The target is ribosomal protein uL22 of Clostridium tetani: MEAKAIAKYVRMSPRKVGVVLDLVRGKDVNEAFAILNYTPREAAVVINKVLKSAVANAENNLELDPSRLYVAEAYACQGPTLKRYQPHAQGRAFRINKRTSHVTLVVKERE

The starting design is an 86-residue minibinder: SDEIVERARDIKRRAQALSASGKSPDEKYSELMQLAVENQAVVMEVDMDDVPAPIDRGFDAIKDTVRTLRRLYAEIKEMERRAHHQ

The site on the target is a largely helical, hydrophobic patch of Val19, Val20, Leu23, Ile35 and Tyr38. Arg15, Lys16 and Arg41 form one rim, and Lys27, Asp28 and Glu31 the other. The binder covers it with its second and third helices and the loop between them. Nothing here is measured: the structures and every effect on binding are predictions.

The variant with Ile62Met, Arg70Asp and Tyr73Gln is predicted to bind far more weakly than the start, our first template. It removes an arginine that hydrogen-bonds to the target's backbone at Asp22 and Arg25, and a ring lying against target Lys27 and Glu31. No reliable pose emerges, so the cause stays open.

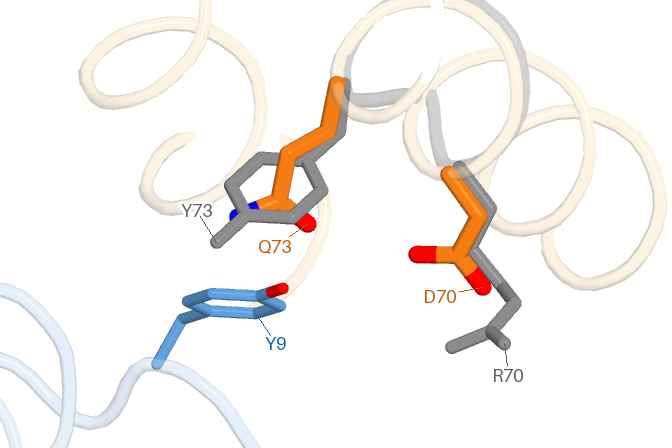
Tyr73Gln and Arg70Asp near target Tyr9, with the old binder overlaid on the new pose, old side chains gray, new ones orange and target residues blue. Each close-up shows one of several predicted models, with close polar atoms joined by dashes; the text follows the consensus of the predictions, so the two can differ.

Should Met48Gln, Asp49Gln and Ile62Leu be adopted, the target is expected to be held far more weakly. Binder Asp49 can no longer form its salt bridge to target Lys98, while the other two positions had only grazed the target. The complex is too uncertain to say more.

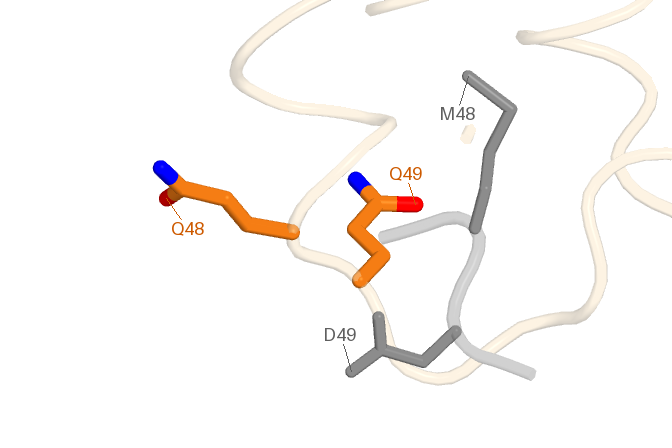
Asp49Gln and Met48Gln, with the old binder overlaid on the new pose.

In silico, Met33Ile, Ala36Thr and Met48Glu should raise affinity greatly. In the loop, Glu48 hydrogen-bonds to target Ser13 and rests against Lys16, plausibly suiting that basic rim. On the second helix, Ile33 keeps target Ile35 but leaves Glu31, and Thr36 reaches target Leu23 as well as Ile35. Binder Asp56 also pairs with target Arg15. The three mutations share the credit and enter the template.

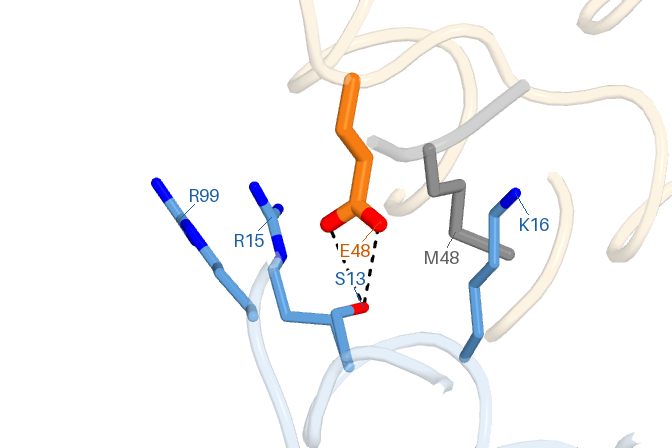
Met48Glu with target Ser13, Arg15, Lys16 and Arg99.

With Met44Glu, Glu48Thr and Asp49Glu, the modelled interaction is strongly disfavoured. Glu44 and Glu49 form salt bridges to target Arg41 and Lys98, but position 44 loses its packing on target Met12 and its backbone hydrogen bond to Lys16, and position 48 its bond to target Ser13. The new ion pairs apparently cannot compensate.

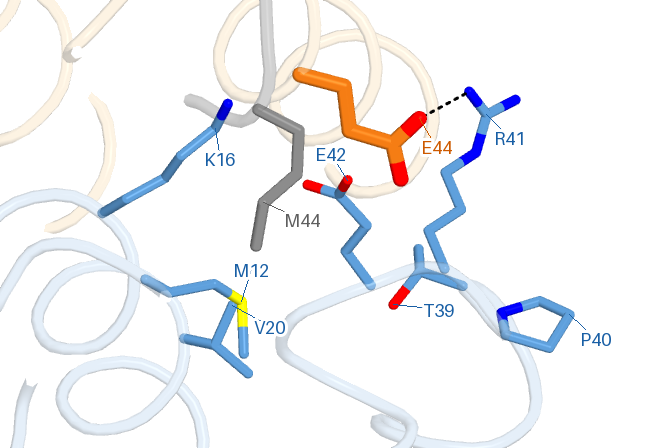
Met44Glu with target Met12, Lys16 and Arg41.

The computed affinity with Tyr29Asn, Ala41Met and Val43Asp trails the template's by a long way. The binder has no dependable placement. Its Val43 had sat against target Lys16 and Val19, where burying a carboxylate could be costly.

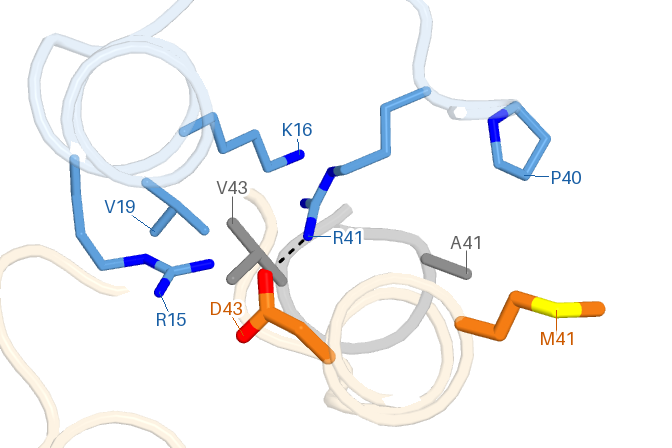
Val43Asp and Ala41Met with target Lys16, Val19 and Pro40.

The interaction made by Tyr29Met, Gln40Ile and Val43Ala loses much of its predicted strength. These second-helix positions had touched target Glu31, Val20, Thr39, Lys16 and Val19. Without a trustworthy pose, the contacts cannot explain the loss.

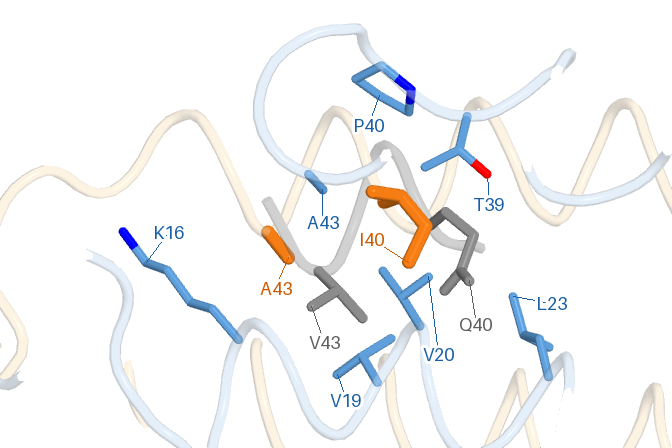
Gln40Ile and Val43Ala with target Lys16, Val19, Val20 and Thr39.

With Gln40Ile alone, the target is predicted to be held about equally tightly. Glutamine lay against target Val20 and Thr39; isoleucine meets Val19, Val20 and Pro40. Binder Val43 meanwhile loses its packing, perhaps cancelling any gain, and the template stays unchanged.

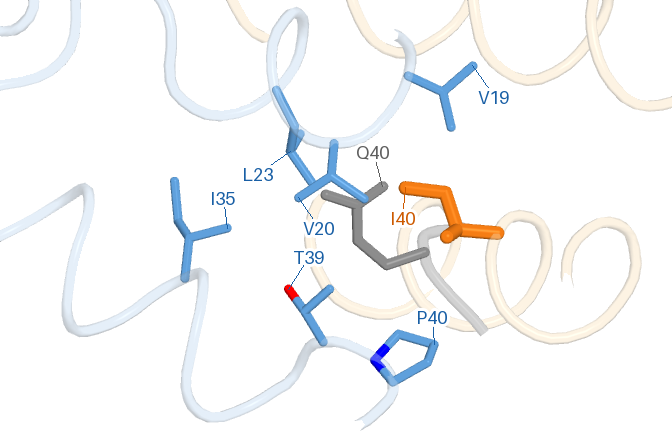
Gln40Ile with target Val19, Val20, Thr39 and Pro40.

In silico, Tyr29His, Thr36Met and Val66Arg should lower affinity. On the third helix, Arg66 trades packing on target Leu23 for a salt bridge to Asp22, but approaches the like charge of target Arg25. The pose shifts, and binder positions 29, 33 and 36 come away from target Glu31 and Ile35, which probably outweighs the new bridge.

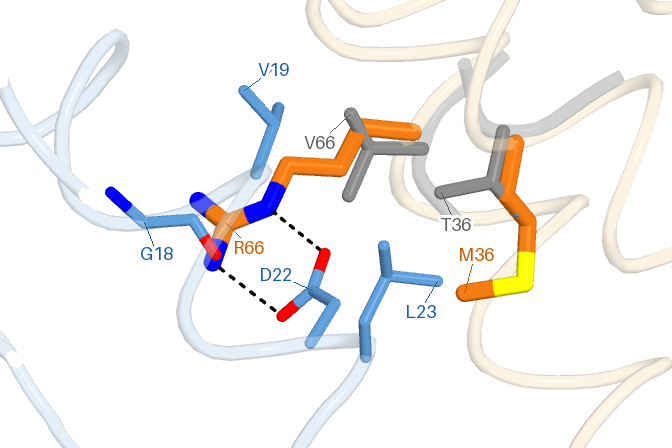
Val66Arg and Thr36Met, overlaid on the new pose, with target Gly18, Val19, Asp22 and Leu23.

Under Val37Leu, Tyr73Gln and Lys77Arg, binding is predicted to be disfavoured. Leu37 moves from target Tyr38 to Thr39 and Pro40. Gln73 hydrogen-bonds to target Lys27 and Glu31, and Arg77 adds a bridge to target Asp28, but these polar gains may not repay the packing lost on target Lys27 and Ile35.

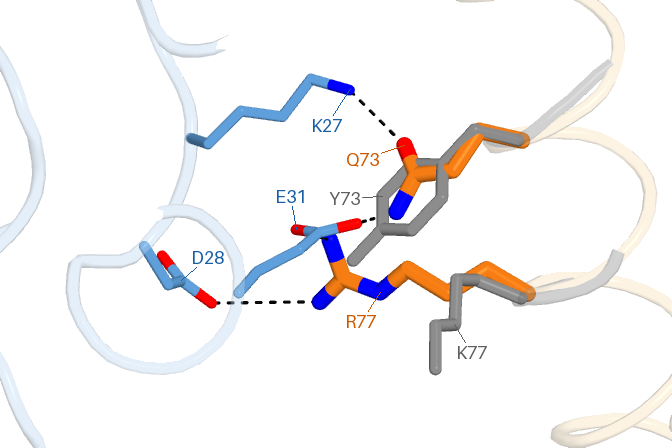
Tyr73Gln and Lys77Arg, overlaid on the new pose, with target Lys27, Asp28 and Glu31.

The modelled affinity conferred by Thr36Met, Leu69Phe and Arg70Asp roughly equals the template's. Asp70 exchanges the arginine's hydrogen bonds for a salt bridge to target Lys27, Met36 loses target Ile35, and Phe69 only brushes target Leu23. Gains and losses seem to balance, and none is kept.

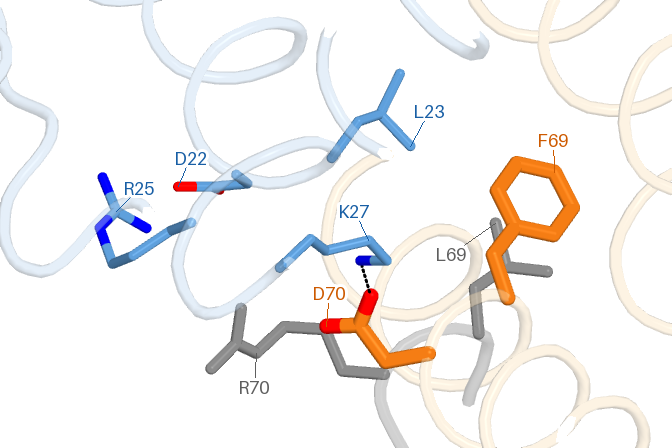
Arg70Asp and Leu69Phe with target Asp22, Leu23, Arg25 and Lys27.

The variant with Met44Ser, Phe59Asp and Tyr73Asp makes a far weaker computed interaction, with no credible pose. Large side chains that covered target Met12 and Arg41, Arg15 and Val19, and Lys27 and Glu31 all become small and polar, so lost packing is the likely cause.

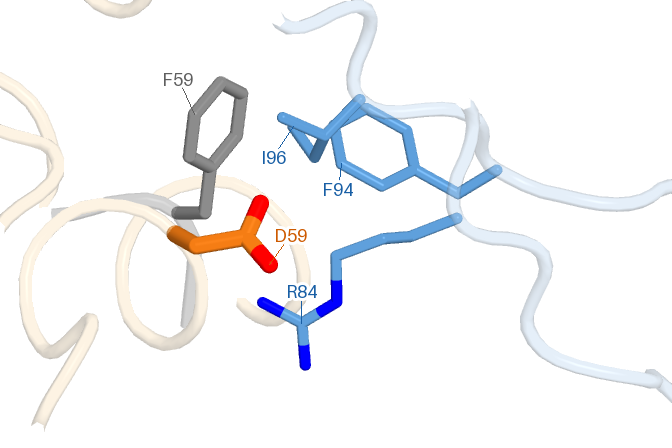
Phe59Asp, overlaid on the new pose, with target Arg84, Phe94 and Ile96.

Should Tyr29Met be adopted, the target is expected to be held more tightly. Methionine gives up the hydrogen bond to target Glu31 but still leans on it, while binder Ile33 gains target Ala34 and binder Val37 gains target Ile35. The flexible side chain may let the helix seat better. This becomes the template.

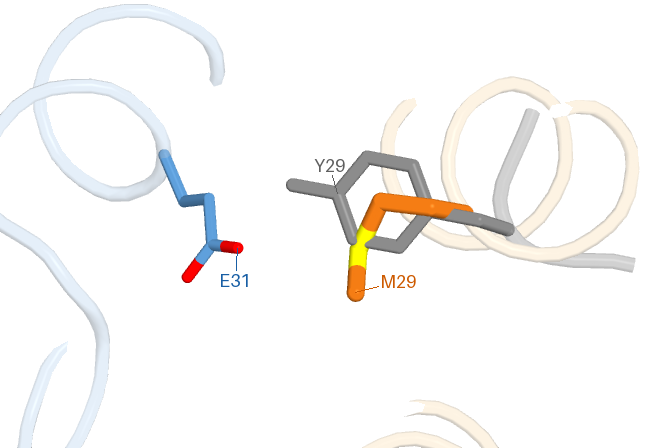
Tyr29Met with target Glu31.

In silico, Val46Gln should lower affinity. This loop residue bonds to target Lys16 through its backbone either way, so the effect looks indirect: binder Glu48 drops its hydrogen bond to target Ser13 and pairs with Lys16, which binder Phe59 no longer touches.

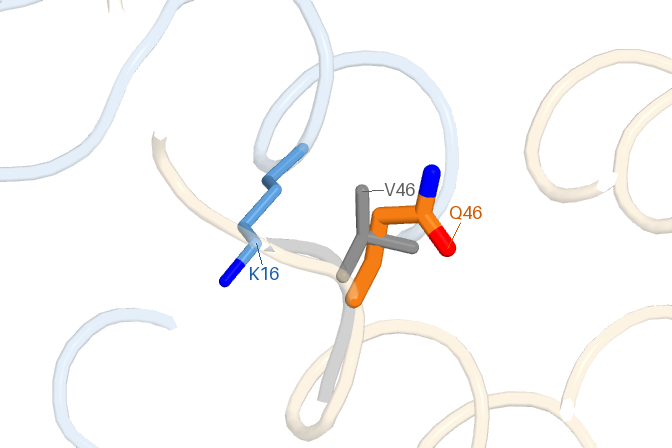
Val46Gln with target Lys16.

With Tyr73Gln alone, the modelled interaction is disfavoured. Glutamine hydrogen-bonds to target Lys27 and Glu31, but lacks the ring's packing against both and its bond to the target's Asp28 backbone. Hydrogen bonding alone seems insufficient here.

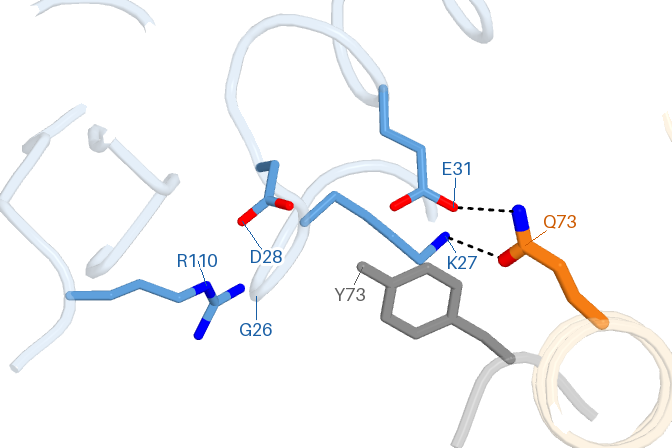
Tyr73Gln with target Lys27, Asp28 and Glu31.

The predicted affinity with Gln40Phe, Ala41Met and Tyr73Lys falls far short of the template's. No pose is convincing. The Tyr73 ring is gone, a positive charge would face target Lys27, and two bulkier residues may crowd the second helix against the target.

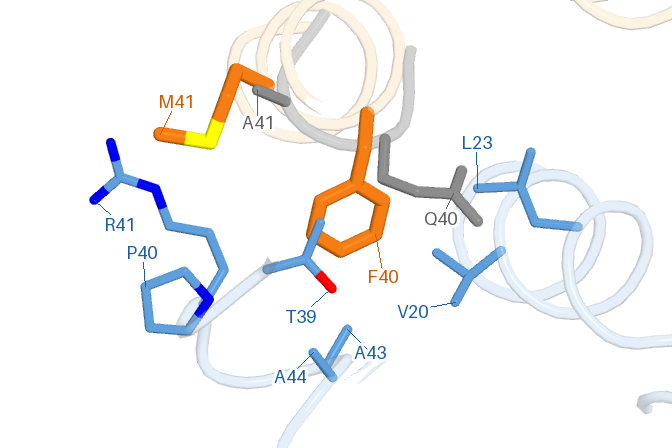
Gln40Phe and Ala41Met with target Val20, Leu23, Thr39 and Pro40.

The interaction made by Gln40Ile, Ala41Val and Val42Ile gains predicted strength over the template. Ile40 gives up a hydrogen bond to the target's Val20 backbone and nestles among Val20, Leu23 and Thr39, a good setting for an aliphatic group. Val41 moves from target Pro40 to Arg41, and Ile42 makes no lasting contact. Gln40Ile alone was neutral on the earlier template, so the gain may depend on its neighbours or on Met29. All three are carried forward.

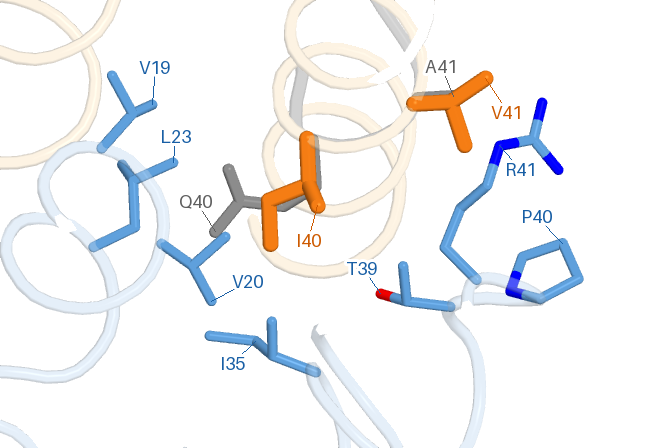
Gln40Ile and Ala41Val with target Val20, Leu23, Thr39 and Arg41.

With Thr36Leu, Tyr73Thr and Lys77His, the target is predicted to be held more weakly. Leu36 keeps the same partners, which points to the third helix: Thr73 reaches only target Lys27, and His77 offers a hydrogen bond in place of salt bridges to target Asp28 and Glu31.

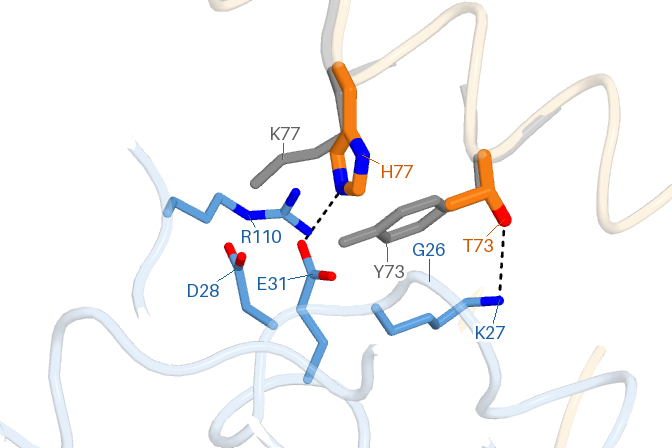
Tyr73Thr and Lys77His with target Lys27, Asp28 and Glu31.

In silico, Val43Ala, Val51Pro and Ala83Leu should leave affinity about the same. Ala43 keeps target Val19 but loses Lys16, perhaps offset by new bridges from binder Glu48 to target Arg15 and Arg99. Positions 51 and 83 have no steady contact, and the template stands.

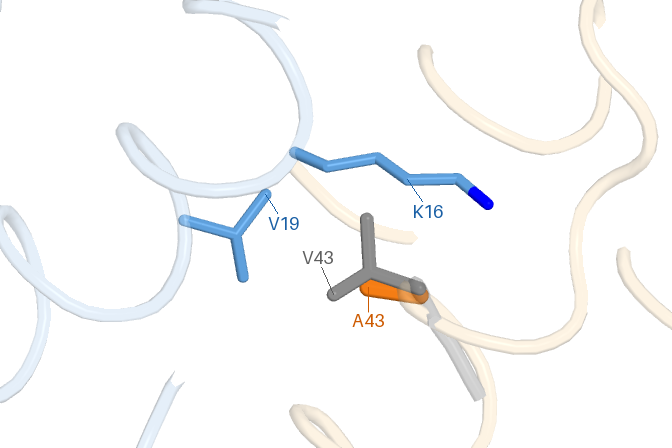
Val43Ala with target Lys16 and Val19.

Under Val43Glu, binding is predicted to be disfavoured. Glutamate still touches target Lys16 and Val19 but forms no salt bridge, and binder Asp56 loses its own to target Arg15. An unpaired charge beside a hydrophobic residue is a plausible cost.

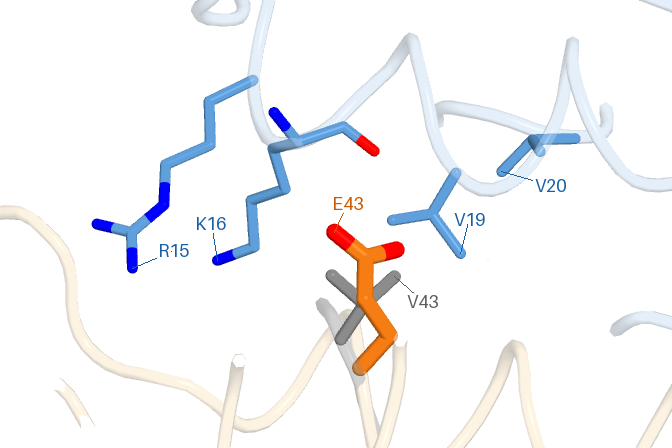
Val43Glu with target Arg15, Lys16, Val19 and Val20.

The best design of the series, predicted to bind far better than the start, carries Tyr29Met, Met33Ile, Ala36Thr, Gln40Ile, Ala41Val, Val42Ile and Met48Glu: SDEIVERARDIKRRAQALSASGKSPDEKMSELIQLTVENIVIVMEVDEDDVPAPIDRGFDAIKDTVRTLRRLYAEIKEMERRAHHQ

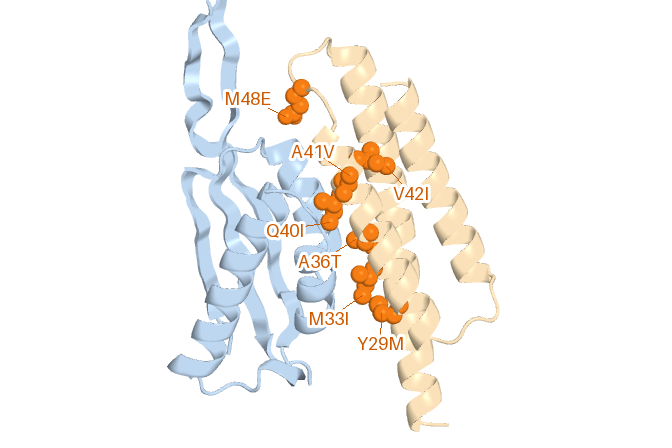
The final complex, with the target pale blue, the binder pale orange and side chains that differ from the start as orange spheres.

The predictions favour a second helix that lays compact, branched side chains (Ile33, Thr36, Val37, Ile40) over the target's patch around Val20, Leu23 and Ile35, with methionine at binder positions 29 and 44 and a small nonpolar residue at 43. At the basic rim they favour binder Val46, whose backbone holds target Lys16, Glu48 on target Ser13, and Asp56 and Phe59 against target Arg15. At the other rim they favour the binder's Tyr73 ring across target Lys27 and Glu31, with binder Lys77 bridging target Asp28 and Glu31. They argue against acids at binder positions 43 and 44, arginine at 66, glutamine at 46 and polar substitutes for Tyr73, though some of these were seen only in combination. On this surface, trading packing for an extra salt bridge brings no predicted gain.